# Nanobody mutants against a cupin domain protein

The target is an (S)-ureidoglycine aminohydrolase cupin domain-containing protein from Mesangiospermae.

Target sequence: MAPKGPSRHGAPFAVNRWGCPPSKFPWTYSAKETCYLLKGKVKVYPEGSADEYVEIKAGDFVVFPKGMSCTWDVSETVDKHYNFE

Starting nanobody (VHH), numbered sequentially along the chain: QVQLQESGGGLEQAGDSLRLSCAASGLTSSDGDMGWFRQAPGKEREFVAYIWSSSGSTYYTNSVKGRFTISRDNAKNTVYLQMNSLKPEDTAVYYCARKNPSAPGPPSEDSYYWGQGTQVTVSS

All structures, and every verdict on whether a mutation helps, harms or preserves binding, come from computation rather than measurement.

## 1. Y59W

In the starting design, the initial reference, CDR2 residue Tyr59 rests against target Phe25, Pro26 and Thr71. With Y59W, predicted binding is stronger, and the mutant becomes the reference. Trp59 keeps Phe25 and Pro26 but loses Thr71, while the binder's framework Phe47 now reaches Phe25. The larger indole probably covers this hydrophobic patch better.

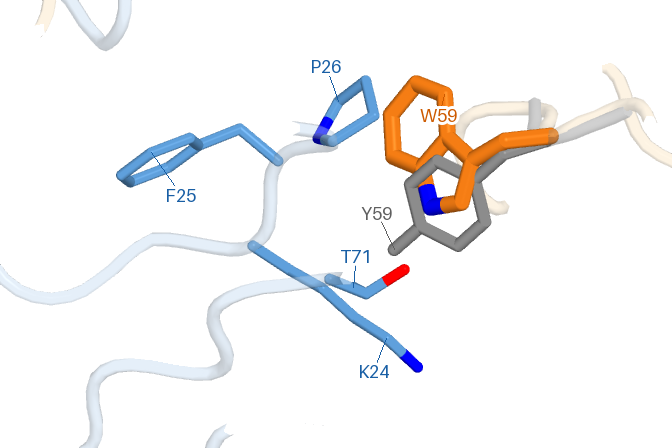
Y59W near target Phe25, Pro26 and Thr71, with the old side chain gray, the new one orange and target residues blue. Each close-up shows one of several predicted models, with close polar atoms joined by dashes; the text goes by what most predictions agree on, which may be fewer bonds.

## 2. P101S, P107I

In CDR3, Pro101 grazes target Ser30, while Pro107 packs against target Pro3, Trp18, Phe25 and Trp27 and hydrogen-bonds to Trp18 through its backbone. The pair of mutations is computed to be highly unfavorable. No reliable binding mode emerges. Losing the proline among the aromatic rings is the likelier cause, though neither change is isolated.

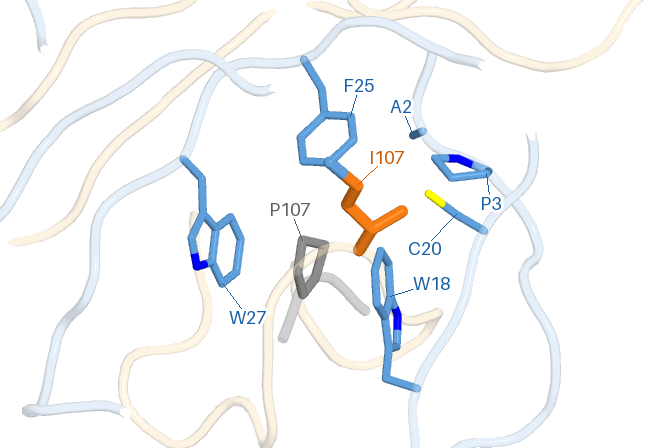
P107I with target Pro3, Trp18, Phe25 and Trp27.

## 3. K99G

CDR3 residue Lys99 lies against target Trp27 and hydrogen-bonds to Ser30 and the Thr28 backbone. Predicted binding is much weaker with glycine here. The complex cannot be modelled with confidence, plausibly because glycine removes both the aliphatic stem that covers the ring and the amine that donates hydrogen bonds.

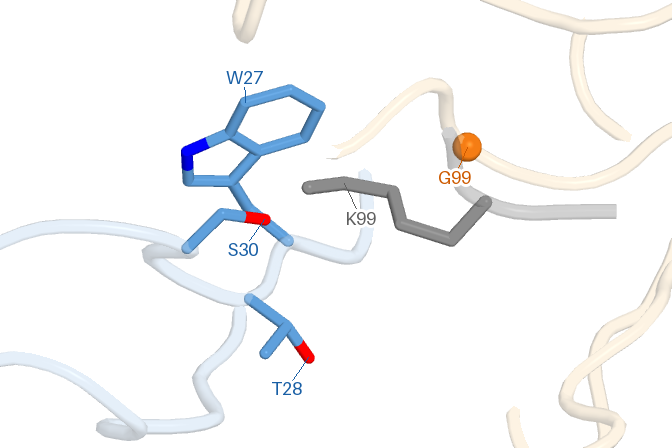
K99G laid onto the reference pose, with target Trp27, Thr28 and Ser30.

## 4. W52F, P101I

CDR2 residue Trp52 contacts target Pro26, Glu47, Ser69 and Cys70 and hydrogen-bonds to the Trp27 backbone; Pro101 only brushes target Ser30. Predicted binding is essentially unchanged, and the reference stands. Phe52 gives up Cys70 and the hydrogen bond but retains the other packing, suggesting that a smaller ring suffices. The Ile101 backbone bonds to Ser30, while binder Lys99 loses its bond there and Pro106 leaves target Lys80.

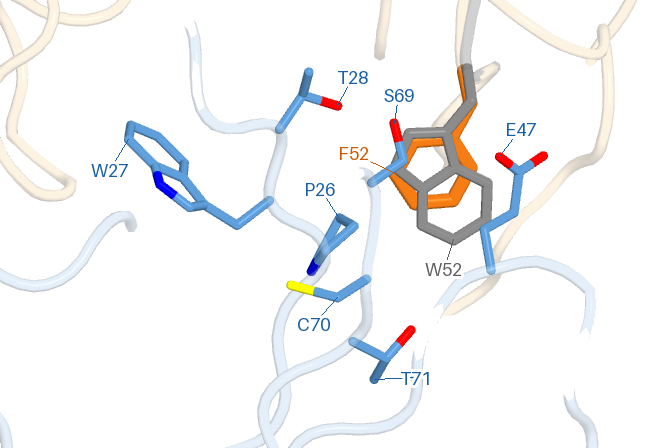
W52F with target Pro26, Trp27, Glu47, Ser69 and Cys70.

## 5. W52F, S55K

The same replacement of Trp52, beside target Pro26, Glu47 and Ser69, is paired with a mutation of CDR2 Ser55, which hydrogen-bonds to target Glu47. The combination is computed to be favorable and is carried forward as the reference.

Phe52 packs as in mutant 4. Lys55 lies along Glu47, and the backbones of Lys55 and binder Ser57 hydrogen-bond to that residue. Binder Trp59 regains target Thr71, although Ser54 loses its bond to Glu47 and Pro106 its contact with target Lys80. A long, positive side chain plausibly suits the acidic target loop, but S55K is not tested alone.

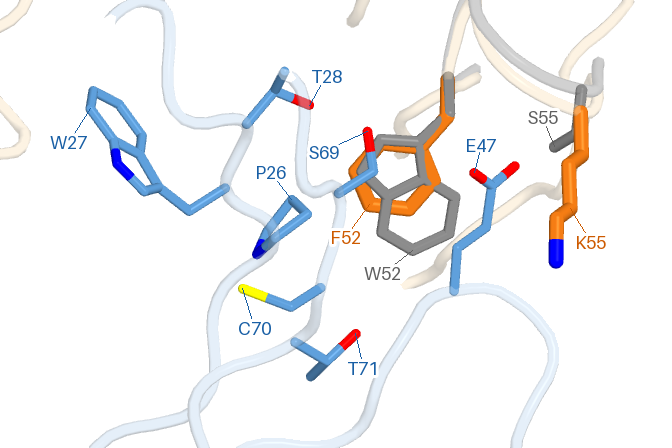
W52F and S55K with target Pro26, Glu47, Ser69 and Thr71.

## 6. P106L

Pro106 in CDR3 sits against target Trp18 and Tyr82. Leucine makes predicted binding far weaker. The binder shifts, and Leu106 touches target Trp18, Phe25, Trp27, Trp72 and Lys80, with a backbone hydrogen bond to Trp18. Binder Ser54 and Pro101 also gain hydrogen bonds. The added contacts do not explain the loss; proline may hold the loop in a shape that fits better.

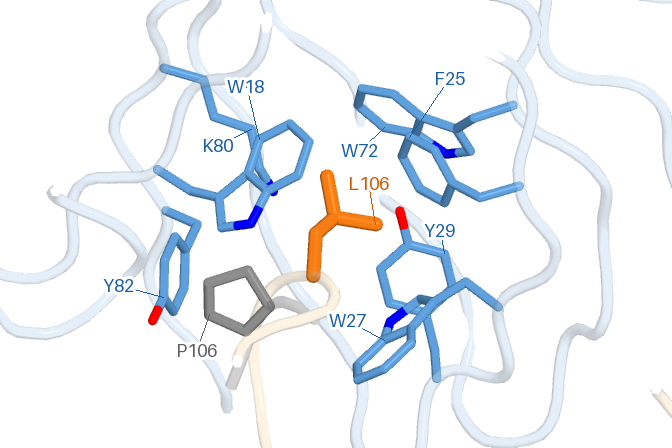
P106L with target Trp18, Phe25, Trp27, Trp72, Lys80 and Tyr82.

## 7. G105P, P107L, E109D

Within CDR3, Gly105 skims target Trp27 and Phe84, Pro107 nestles against target Trp18, Phe25 and Trp27, and Glu109 has no persistent partner. Predicted binding is weaker for this mutant. Pro105 meets Trp18, and Asp109 remains unengaged. Leu107 touches Trp18, Cys20 and Phe25 but lacks the Trp27 contact and the backbone bond to Trp18. Binder Pro106 leaves target Tyr82, and framework Lys65 approaches the like-charged target Lys24. A poorer loop fit may outweigh new hydrogen bonds from binder Ser54.

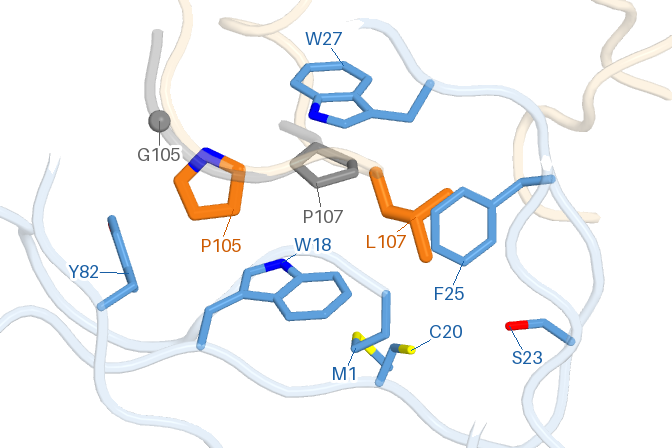
P107L and G105P with target Trp18, Cys20, Phe25, Trp27 and Tyr82.

## 8. P107Q, S111I, Y112F

CDR3 residues Pro107, Ser111 and Tyr112 all pack against target Trp27, and Pro107 also meets Trp18 and Phe25. Replacing them together is computed to be strongly unfavorable. The binder finds no dependable placement. Polar glutamine may suit the aromatic cluster poorly, and branched isoleucine may crowd it, but their effects cannot be separated from that of Y112F.

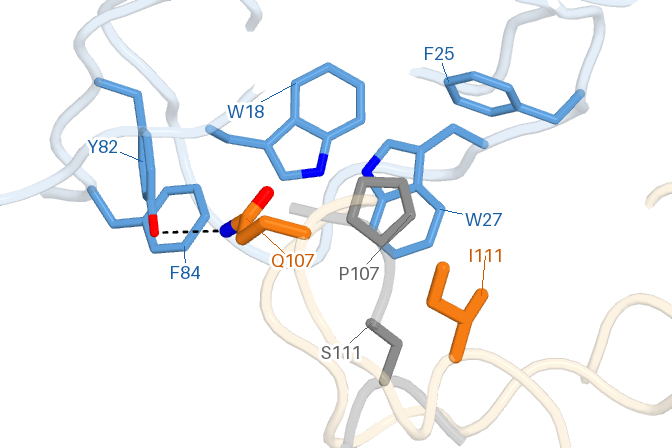
P107Q and S111I with target Trp18, Phe25 and Trp27.

## 9. D33L, G56D, G105K

CDR1 residue Asp33 hydrogen-bonds to target Thr28. Gly56 in CDR2 lightly touches target Glu47, as Gly105 does target Trp27 and Phe84. Predicted binding is much weaker, with no trustworthy pose. Each mutation is a possible cause: leucine cannot make the side-chain hydrogen bond, aspartate brings negative charge near Glu47, and lysine adds bulk where there was no side chain.

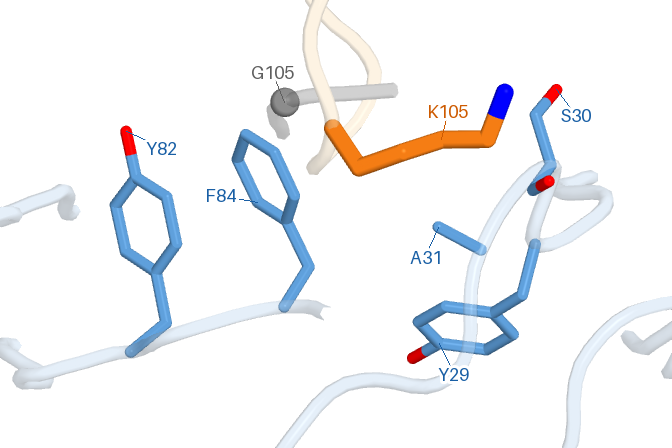
G105K laid onto the reference pose, with target Tyr29, Ser30, Tyr82 and Phe84.

## 10. G56S, G105S, S111K

Binder Gly56 borders target Glu47, Gly105 borders target Trp27 and Phe84, and Ser111 rests on Trp27. The mutant is computed to be very unfavorable. Yet Ser105 hydrogen-bonds to target Trp27 and Glu33, Lys111 keeps the Trp27 packing, and Ser56 still grazes Glu47. Binder Ser54 and Ala103 gain hydrogen bonds too. These contacts leave the result unexplained, though the loops may need backbone angles that favor glycine.

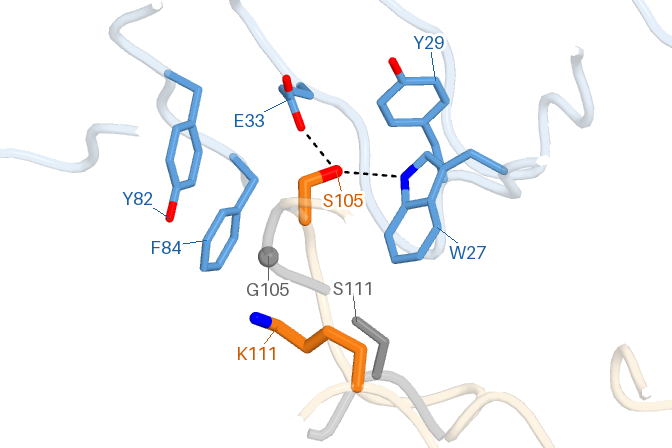
G105S and S111K with target Trp27, Glu33 and Phe84.

## 11. S111N, Y112E

Binder Ser111 and Tyr112 both lean on target Trp27. With asparagine and glutamate in their places, predicted binding becomes far weaker. No convincing complex results. Trading an aromatic ring for a carboxylate probably deprives Trp27 of nonpolar cover, although Asn111 may contribute.

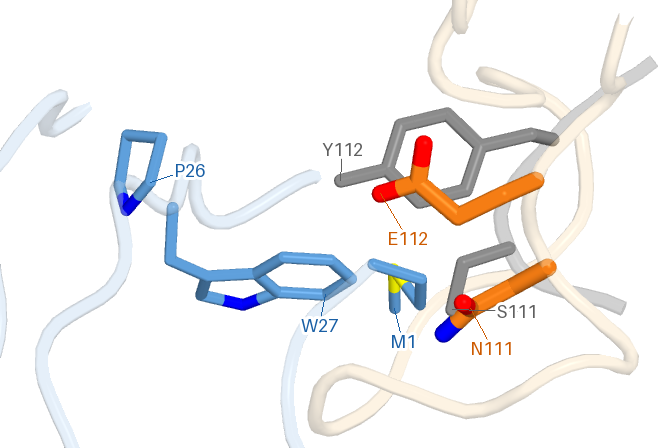
Y112E and S111N with target Met1, Pro26 and Trp27.

## 12. A103K

Ala103 in CDR3 makes no lasting contact with the target. A103K is computed to be neutral and is not retained. Lys103 likewise finds no steady partner, so its length and charge are probably accommodated in solvent.

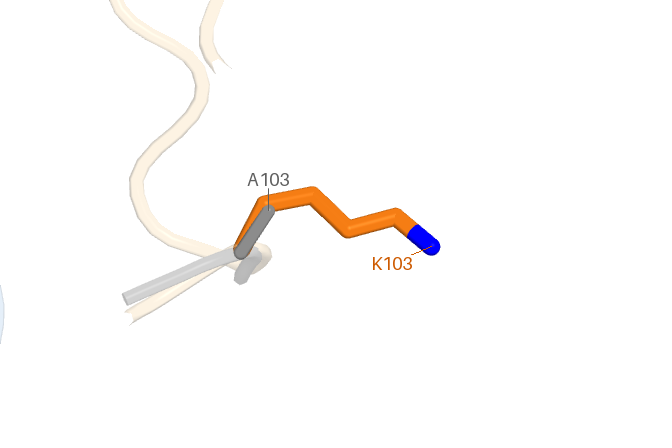
A103K, with no target residue near enough to be drawn.

## 13. P101I

Binder Pro101, at the fringe of target Ser30, is now mutated alone. Predicted binding stays about the same, as does the reference. Ile101 makes similarly marginal contact, which suggests that this position does not depend on proline's rigidity.

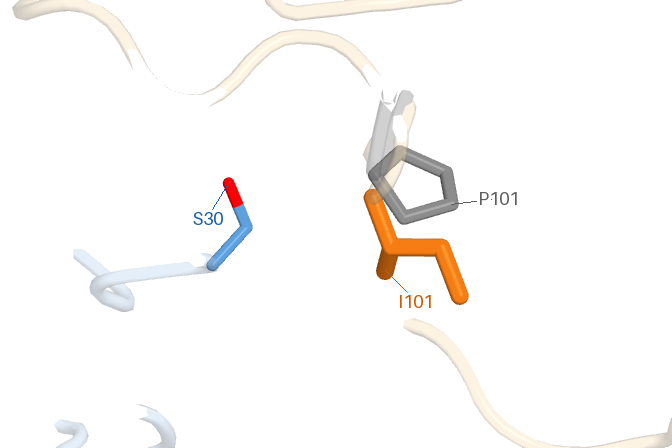
P101I beside target Ser30.

## 14. P101I, A103K, P104G

In CDR3, Pro101 grazes target Ser30, Ala103 is unengaged, and Pro104 packs against target Ala31 and Phe84. Together these mutations give stronger predicted binding, and all pass into the new reference. Ile101 and Lys103 just reach Ser30, while Gly104 keeps only faint contact with Ala31 and Phe84.

Since P101I and A103K are each neutral alone, the gain points to P104G or to the combination. The contacts offer no direct explanation; a more flexible backbone may let neighboring residues settle better.

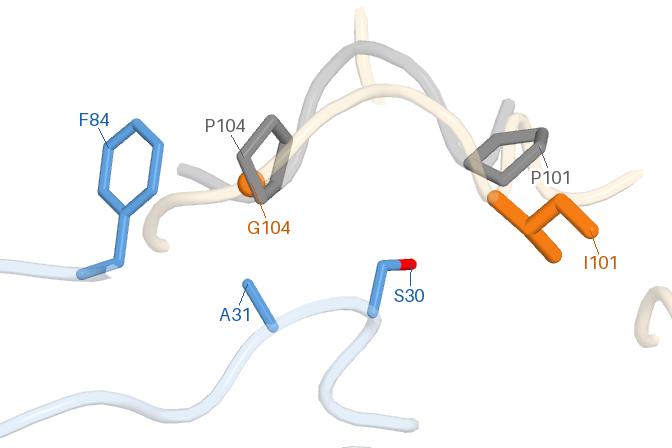
P104G and P101I with target Ser30, Ala31 and Phe84.

## 15. Y112L

Binder Tyr112 packs against target Trp27. On its own, Y112L is computed to be highly unfavorable. Leu112 has no stable target contact, and the pose moves. Binder Lys55 and Lys99 lose backbone-mediated hydrogen bonds with target Glu47 and Thr28, respectively, and Trp59 leaves target Phe25. Hydrophobicity alone seems insufficient: tyrosine's reach and flat ring probably help orient the whole binder.

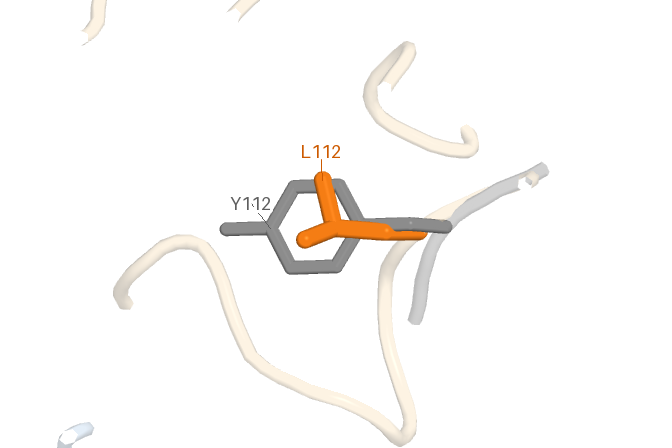
Y112L, with the old binder laid onto the new pose and no target residue near enough to be drawn.

## 16. G104A, P106M, Y112V

Binder Gly104 brushes target Ala31 and Phe84, Pro106 contacts target Trp18, Lys80 and Tyr82, and Tyr112 covers target Trp27. Predicted binding is much weaker, and the binder's position is uncertain. This fits the separate losses on replacing Pro106 and Tyr112, and says little about Ala104.

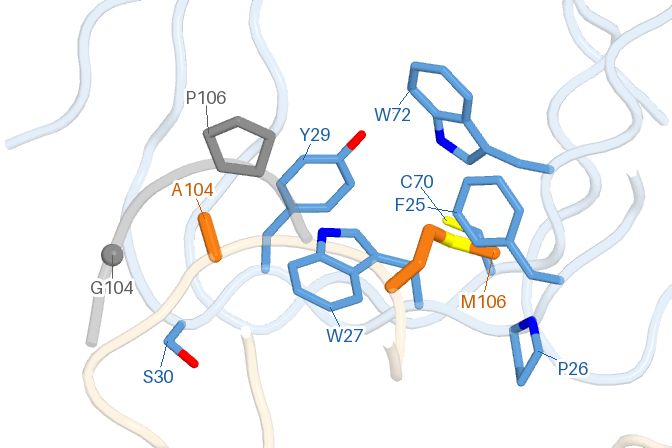
P106M and G104A laid onto the reference pose, with target Phe25, Trp27, Tyr29 and Ser30.

## 17. S54N, Y112L

In the reference, CDR2 Ser54 hydrogen-bonds to target Glu47, and Tyr112 meets target Trp27. The double mutation is computed to be strongly unfavorable. No pose is well supported. Y112L could account for this alone, so Asn54 offers no rescue, but its own effect is unknown.

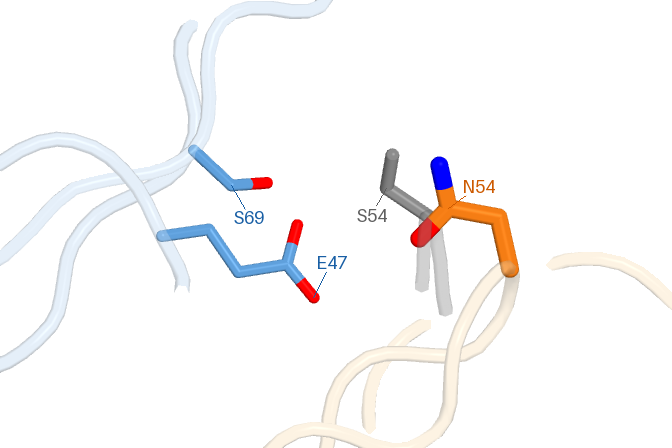
S54N laid onto the reference pose, with target Glu47 and Ser69.

## 18. S54Y, P106I

Binder Ser54 bonds to target Glu47, while Pro106 fits against target Trp18, Lys80 and Tyr82. Far weaker binding is predicted for the mutant, whose docking remains unresolved. Isoleucine, like leucine, may fail to reproduce proline's backbone constraint, and bulky Tyr54 could also crowd the Glu47 loop.

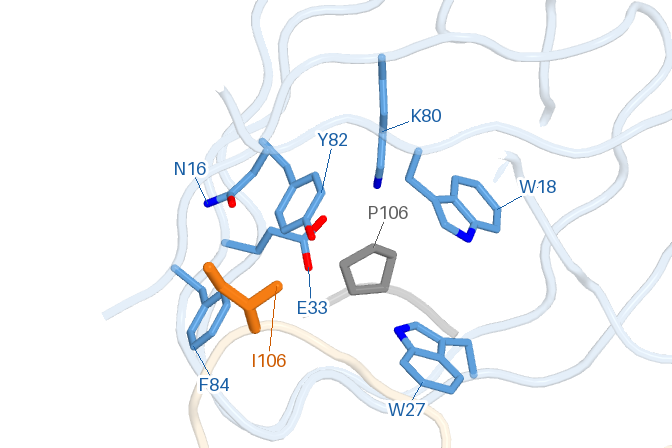
P106I laid onto the reference pose, with target Trp18, Trp27, Lys80 and Tyr82.

## 19. P106G, P107L, S111G

Binder Pro106 and Pro107 share target Trp18, and Pro107 and Ser111 share target Trp27. Mutating all three is computed to be very unfavorable. No credible binding mode is found, probably because the loop loses both rigidity and close packing against the aromatic residues.

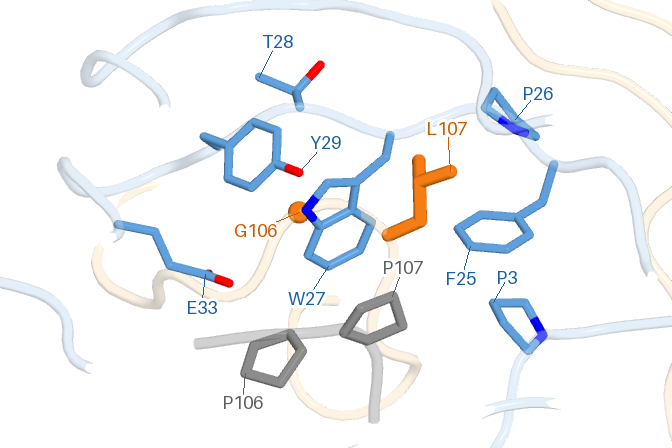
P107L and P106G laid onto the reference pose, with target Phe25, Pro26, Trp27 and Glu33.

## Best design and target preferences

Mutant 14 is the best overall, carrying W52F, S55K, Y59W, P101I, A103K and P104G. Its interface is modelled with confidence, and its predicted binding is much stronger than that of the starting design.

Final sequence: QVQLQESGGGLEQAGDSLRLSCAASGLTSSDGDMGWFRQAPGKEREFVAYIFSSKGSTWYTNSVKGRFTISRDNAKNTVYLQMNSLKPEDTAVYYCARKNISKGGPPSEDSYYWGQGTQVTVSS

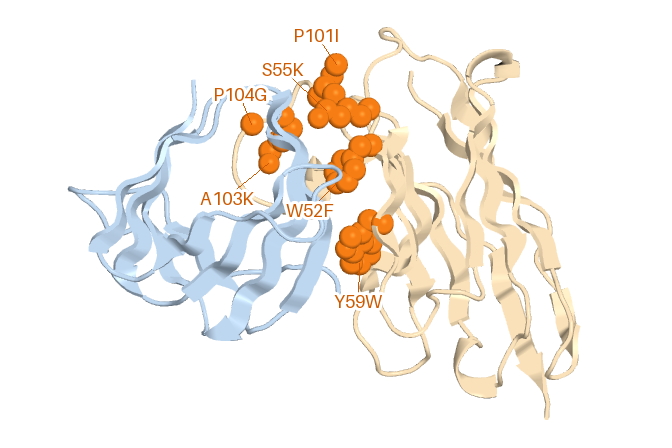
The final complex, with the target pale blue, the binder pale orange and side chains that differ from the start as orange spheres.

The predictions favor a binder that closely covers the target's aromatic surface. Around target Trp18 and Trp27, they favor CDR3 Pro106, Pro107 and Tyr112, together with Lys99, which combines packing with hydrogen bonds to target Thr28 and Ser30. Single mutations support this at binder positions 99, 106 and 112; the evidence for 107 comes from combinations.

Target Phe25 and Pro26 suit aromatic partners: binder Phe47, Tyr50, Phe52 and Trp59, with tryptophan preferred to tyrosine at 59. Target Glu47 is served by hydrogen bonds from binder residues 54 to 57, with lysine at 55 favored alongside Phe52. Binder positions 101 and 103 tolerate change, and glycine at 104 is favored in combination with Ile101 and Lys103.

The predictions argue against removing the Lys99 side chain or putting aliphatic residues in place of Pro106, Pro107 or Tyr112. Binder Asp33, Ser54, Gly56, Gly105 and Ser111 are prudently kept, although they change only within unfavorable combinations. Extra contacts are no guarantee of stronger predicted binding, particularly when CDR3 gives up its fit against Trp18 and Trp27.